# Nanobody substitutions against a Microbacterium imperiale adhesin domain-containing protein

The starting design was a 113-residue nanobody that sat against a largely polar, acid-rich patch of loops and strands on an adhesin domain-containing protein from Microbacterium imperiale. All structures and binding effects came from predicted complexes, and none was measured.

Target sequence, possibly one domain of the protein: MCVAGVVALRGSDTDLSFSGECDRVEIEGAGLDVDLSDARVATVVVRGDRIEVDLADVDALEVTGQAADIDADMIGSLSVAGDRNVVDGDEISAVSVSGNDNRVHADRLGSVEQAGDRNDIRPD

Starting nanobody: DVQLQASGGGSVQAGGSLRLSCVASQNIDNFLTIGWYRQVPGSQRERVALIIGDLISIAGSVEGRFTISRDNAKNSIYLQMNNLKPEDSAVYYCRAFDDVVYWGQGTQVTVSS

Modelled complex:
Amino acid sequence: MCVAGVVALRGSDTDLSFSGECDRVEIEGAGLDVDLSDARVATVVVRGDRIEVDLADVDALEVTGQAADIDADMIGSLSVAGDRNVVDGDEISAVSVSGNDNRVHADRLGSVEQAGDRNDIRPD
Amino acid sequence: DVQLQASGGGSVQAGGSLRLSCVASQNIDNFLTIGWYRQVPGSQRERVALIIGDLISIAGSVEGRFTISRDNAKNSIYLQMNNLKPEDSAVYYCRAFDDVVYWGQGTQVTVSS
């Protein structure tokens, strides 16, 4: 499943999972419920609509699209582009948000850059 | 190509201390994350301590006992391990990430009761 350092998870309205080590996981589709809580990954990319992801630790998380719902333990760098995305973590060290109506909460939150309207980015 | 060289492992009695060093072949500021992972045989590598930008992340199991620090002039990071316990016995790896993951070869830490 991890091929040349990449796991590709694609689909619609289904549950997907990966456990193990891989440098990069790419998630693309709609209505996905993706479990990566037992994975050790460096980069996760989420593209599409209504994608739910459970993560442990990740160095870089990129979210594009709409209505993602992502839980993580630790995120190094978070980039959110799009609307109505929700990201919760224990620690998020750097956040860049563009788009509208996004929510990013973490127990420990580092630097924040944001553009767009009605974004809620703050420590819990 | 980035190279990471870890050193400082060894054997110590429980309650003792060790200091691990990791020397990178380039400037530490080039990495988004750099720090320490450890692995017990038969288990997956687990995070111990990371430097992420200006923040430090410490695993709960070692909080209050381990401290990570950096010396940019020497392209080095350090892990100070105090009050060591038998469950801290593992191979400790230096790891860095800039857009690609880099691993050092690891250094063995053995804590006897």

Numbering is sequential along each chain and follows no antibody scheme. In CDR1, L32 rested on target S77 and T33 hydrogen-bonded to target D59. In CDR2, I52 and L55 met target S93, the I56 backbone bonded to target R108, and S57 bonded to target E91. In CDR3, R95 formed a salt bridge with target D59, F97 lay beside it, and V101 touched target D23. Framework residues Q44 and R47 engaged target R40 and D57, respectively.

## The three binding loops

Design 1 made the substitution D99G in CDR3, where the aspartate had no lasting target contact. Carrying D99G, the predicted complex appeared more stable than the starting one, and this design became the current lead. The glycine made no lasting contact either. Removing a negative charge near an acidic target may have helped, but the contacts did not explain the gain.

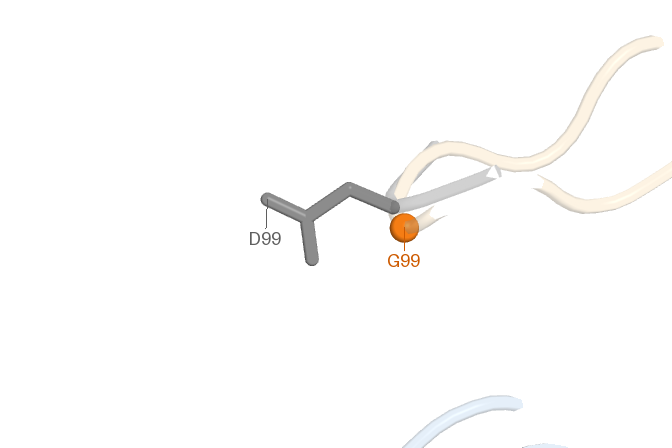
D99G, with the old side chain gray and the new one orange; target residues, blue in close-ups, are too distant to be drawn here. Here and below, any dashes link polar atoms that lie close in one sampled model; the text counts only contacts that most of the models share.

Design 2 combined L32Y and R95K, replacing the leucine on target S77 and the arginine paired with target D59. With both in place, the nanobody was predicted to bind far worse than the current lead. Neither new residue could be placed reliably. Lysine keeps the charge but lacks arginine's forked hydrogen-bonding group, and tyrosine needs more room than leucine, so either could have been responsible.

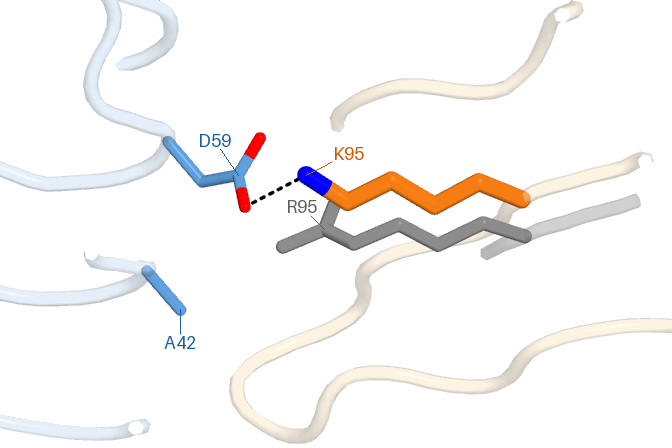
R95K beside target A42 and D59.

Design 3 paired L32R with L50V; the old leucines had rested on target S77 and grazed target M74, respectively. The variant's modelled grip loosened sharply. Its placement was uncertain, leaving no new contacts to read. A long arginine may have fitted poorly near target S77, though its effect could not be separated from that of L50V.

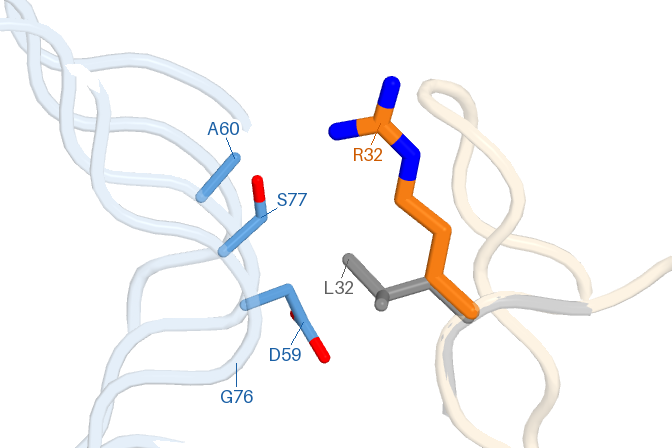
L32R laid onto the earlier pose, with target D59, A60, G76 and S77.

Design 4 introduced L55S and I56V in CDR2, where L55 had leaned on target S93 and the I56 backbone had bonded to target R108. Carrying the pair, the computed complex appeared far less stable than the current lead. No dependable binding geometry emerged. Valine retains the same backbone groups, so the loss of nonpolar bulk across the two positions was a plausible cause.

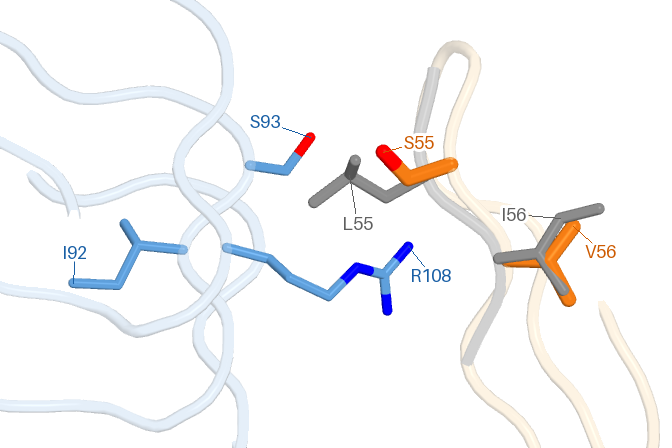
L55S and I56V laid onto the earlier pose, with target I92, S93 and R108.

Design 5 made R95H and F97V, changing both the salt-bridge partner of target D59 and the ring covering target A42, D59 and A60. With these in place, the nanobody was expected to bind much worse. The model did not settle on a position for it. Histidine is short and mostly uncharged, and valine covers little surface, so both contacts may have suffered.

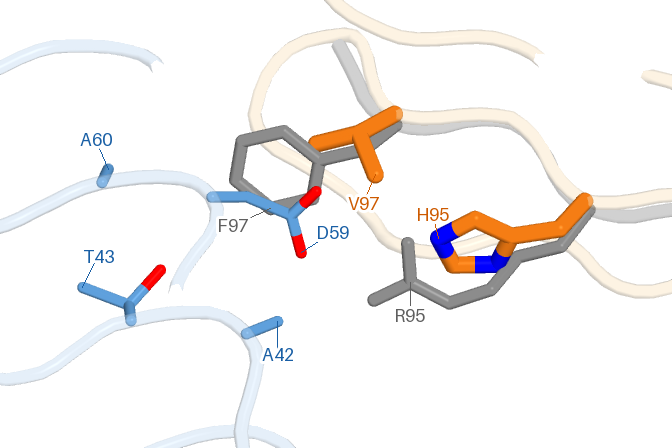
R95H and F97V laid onto the earlier pose, with target A42, T43, D59 and A60.

## Around target S93, S77 and D59

Design 6 placed G53R in CDR2, at a glycine that had only brushed target S93. The variant's predicted grip loosened. The arginine found no stable partner, and a hydrogen bond from the binder's I52 backbone to target S93 disappeared. Glycine may have allowed a loop shape that supported this bond.

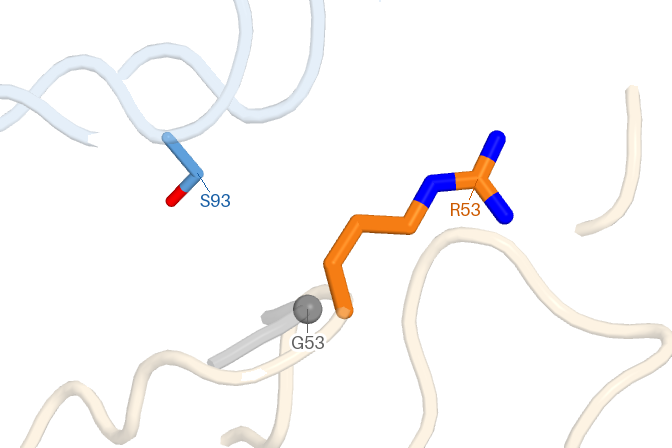
G53R near target S93.

Design 7 carried L55F, at the leucine lying against target S93. The modelled complex appeared more stable than the current lead, so L55F was carried forward with D99G. The phenylalanine kept the contact with target S93 and also reached target R108 and L109. Its broad, flat ring probably spanned neighboring loops that leucine could not bridge.

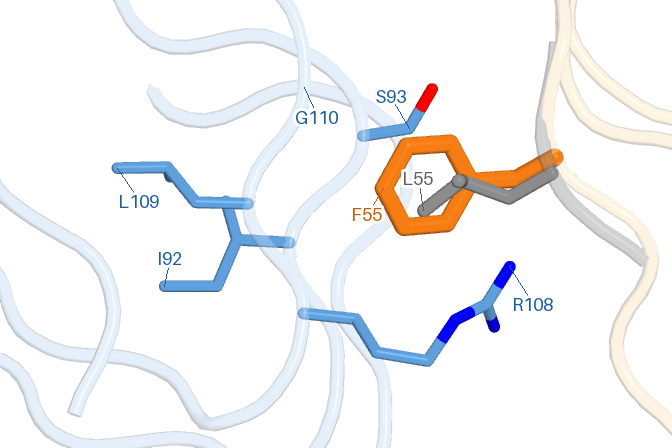
L55F with target I92, S93, R108, L109 and G110.

Design 8 combined D29N and L32Q in CDR1, where D29 had made no persistent contact and L32 had touched target S77. With both in place, the nanobody was predicted to bind better, and both joined the current lead. N29 remained unengaged, while Q32 hydrogen-bonded to target S77 and the backbone of target D59. Binder R47 took over from I52 against target M74; the T33 bond to target D59 and the V101 contact with target D23 were lost. Glutamine's amide plausibly suited this polar spot, but D29N also removed a negative charge, and neither substitution was tested alone.

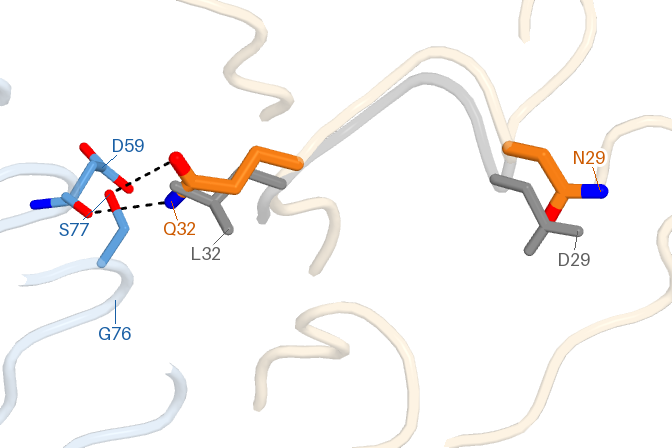
L32Q and D29N with target D59, G76 and S77.

Design 9 made R95V alone, at the arginine that bridged to target D59. The variant's computed grip loosened greatly. No trustworthy pose remained. A short, neutral valine cannot replace that salt bridge, which suggested that the charge pair anchored the interface.

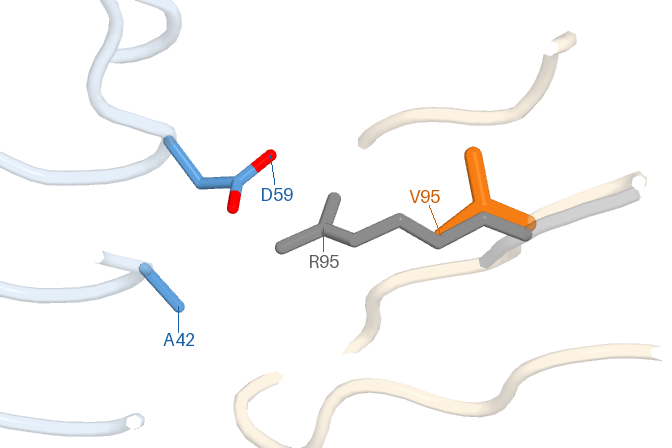
R95V laid onto the earlier pose, with target A42 and D59.

Design 10 introduced the reversion F55L, at a ring that by then covered target E91, S93, R108 and G110. Carrying F55L, the predicted complex appeared far less stable than the current lead. Leucine touched only target S93. As in design 7, the ring's wider coverage seemed to matter.

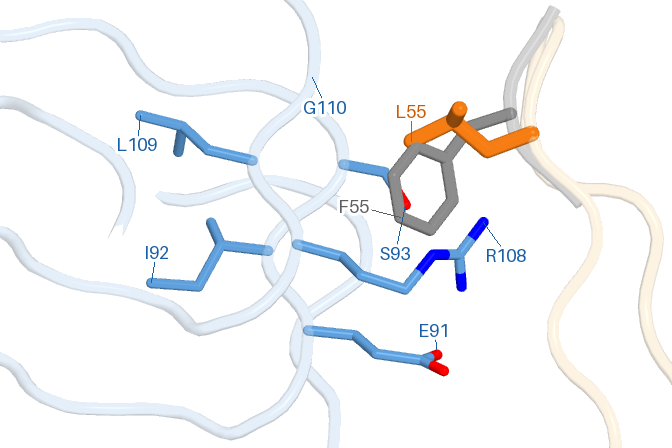
F55L with target E91, I92, S93, R108, L109 and G110.

Design 11 paired I52V with S57N; I52 had sat against target G76 and S93, and S57 had bonded to target E91. With the pair in place, the nanobody was expected to bind worse. Valine kept both contacts, and asparagine kept the hydrogen bond while also pressing against target E91. The contacts therefore did not account for the decline.

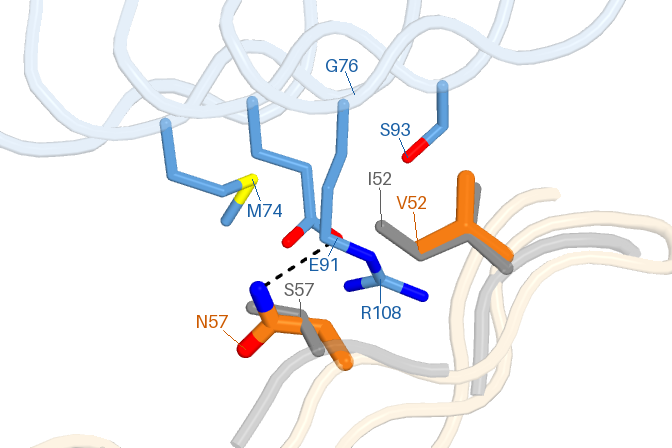
I52V and S57N with target M74, G76, E91, S93 and R108.

## The aromatic contacts and the CDR1 neighborhood

Design 12 made F97Y, at the ring over target A42, D59 and A60. The variant's modelled grip neither tightened nor loosened appreciably, and the current lead kept F97. Tyrosine preserved the packing and added a hydrogen bond to target T43, while binder V101 regained target D23. The new bond may only have repaid the cost of taking the hydroxyl out of water.

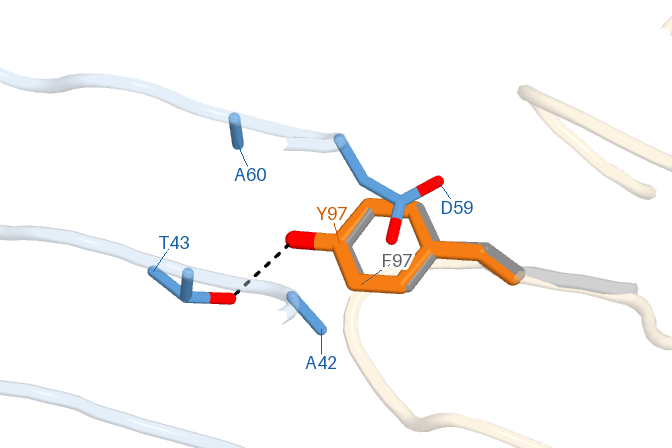
F97Y with target A42, T43, D59 and A60.

Design 13 introduced I52H, at the isoleucine against target G76 and S93. Carrying I52H, the computed complex appeared less stable than the current lead. Histidine kept those contacts and bonded to target S77, but binder Q32 lost its bonds to target S77 and the D59 backbone. The histidine seemed to compete with glutamine for the same serine.

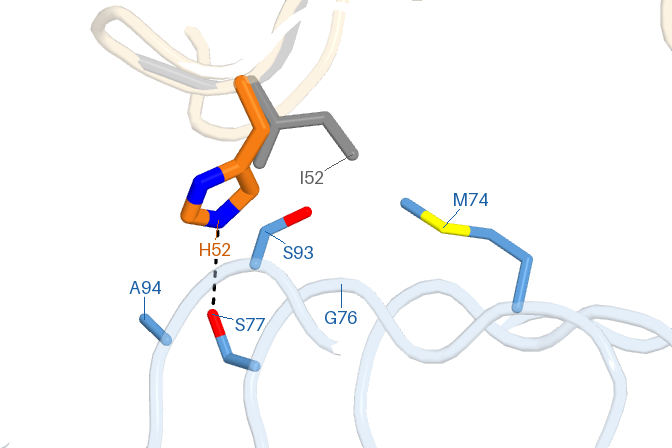
I52H with target M74, G76, S77, S93 and A94.

Design 14 made F55Y, at the ring spanning target E91, S93, R108 and G110. With F55Y in place, the nanobody was predicted to bind about the same, and F55 stayed. Tyrosine bonded to target E91 and lay against target S93 and G110. Binder R47 and E63 gained salt bridges to target E91 and R108, respectively, while the I56 backbone lost its bond to target R108. Gains and losses apparently balanced.

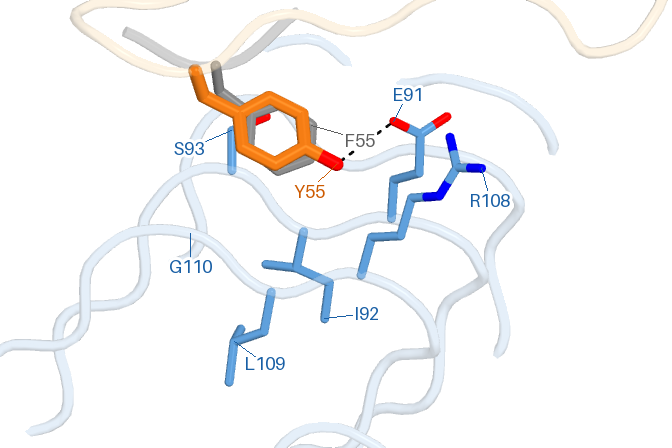
F55Y with target E91, I92, S93, R108, L109 and G110.

Design 15 carried T33D, at a threonine that now only skimmed target D59. The variant's predicted grip loosened severely. The complex could not be modelled with confidence. The new carboxylate probably repelled target D59 and may have disturbed its pairing with binder R95.

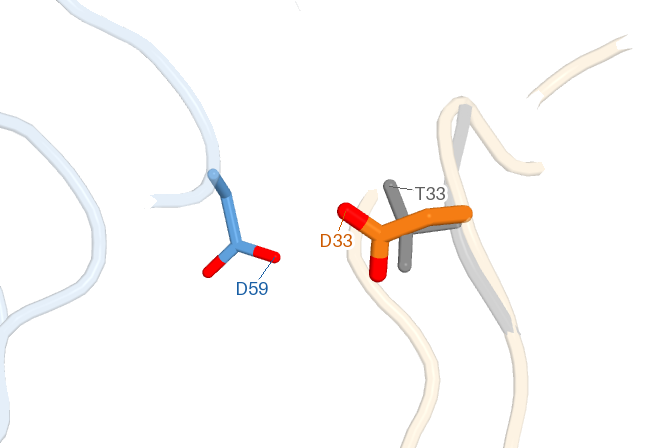
T33D laid onto the earlier pose, with target D59.

Design 16 made Q32F, replacing the glutamine bonded to target S77 and the D59 backbone. Carrying Q32F, the modelled complex appeared much less stable than the current lead. The nanobody adopted a different pose, with F32 against target R40 and D57. Leucine had held the original pose without side-chain hydrogen bonds, so the ring's bulk probably mattered as well as the lost bonds.

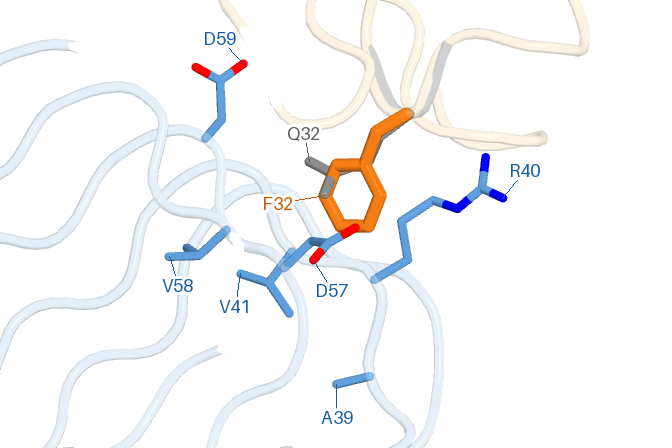
Q32F with the old binder laid onto the new pose, showing target A39, R40, V41, D57, V58 and D59.

Design 17 introduced F97L, at the phenylalanine covering target A42, D59 and A60. With F97L in place, the nanobody was expected to bind worse. Leucine no longer reached target A60, and binder Q32 lost its hydrogen bonds. Binder T33 re-engaged target D59, and F55 exchanged target E91 for S111. The smaller side chain may have let the interface shift.

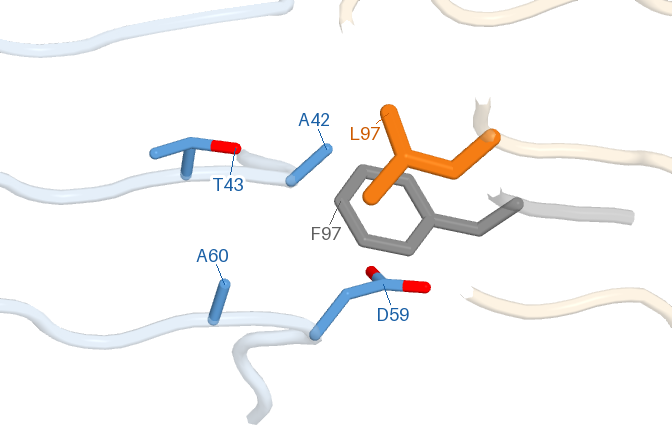
F97L with target A42, T43, D59 and A60.

## The whole interface

Design 8, carrying D29N, L32Q, L55F and D99G, was the best overall. It was predicted to bind far better than the starting design, and its interface was modelled with confidence.

Final nanobody: DVQLQASGGGSVQAGGSLRLSCVASQNINNFQTIGWYRQVPGSQRERVALIIGDFISIAGSVEGRFTISRDNAKNSIYLQMNNLKPEDSAVYYCRAFDGVVYWGQGTQVTVSS

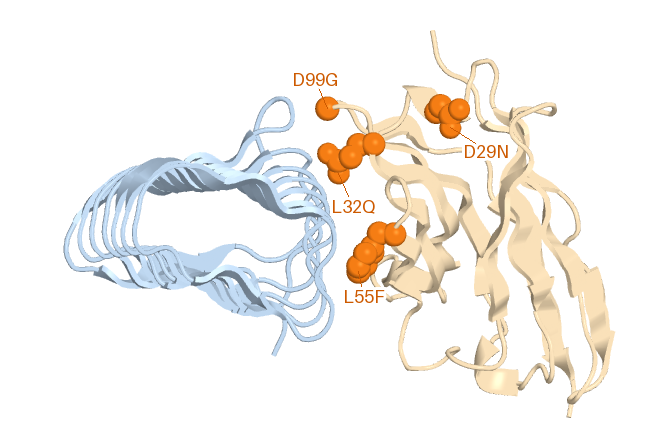
The final complex, with the target pale blue, the binder pale orange and the side chains that differ from the start as orange spheres.

The predictions favored a binder organized around target D59: arginine at position 95 for the salt bridge, an aromatic ring at 97 over target A42 and A60, and glutamine at 32 to bond with target S77 and the D59 backbone. In CDR2 they favored a second ring at 55 across target S93 and its neighbors, along with glycine at 53 and the original I52 and S57. Phenylalanine and tyrosine served about equally at both aromatic positions. Framework Q44, R45 and R47 supplied polar contacts with target E21, D38, R40 and D57, but were never varied.

The models disfavored an acid at binder position 33, a bulky ring at 32, smaller aliphatic residues at 55, 95 or 97, and a hydrogen-bond competitor at 52. On this surface, an added hydrogen bond did not by itself improve predicted binding, particularly when it displaced existing ones.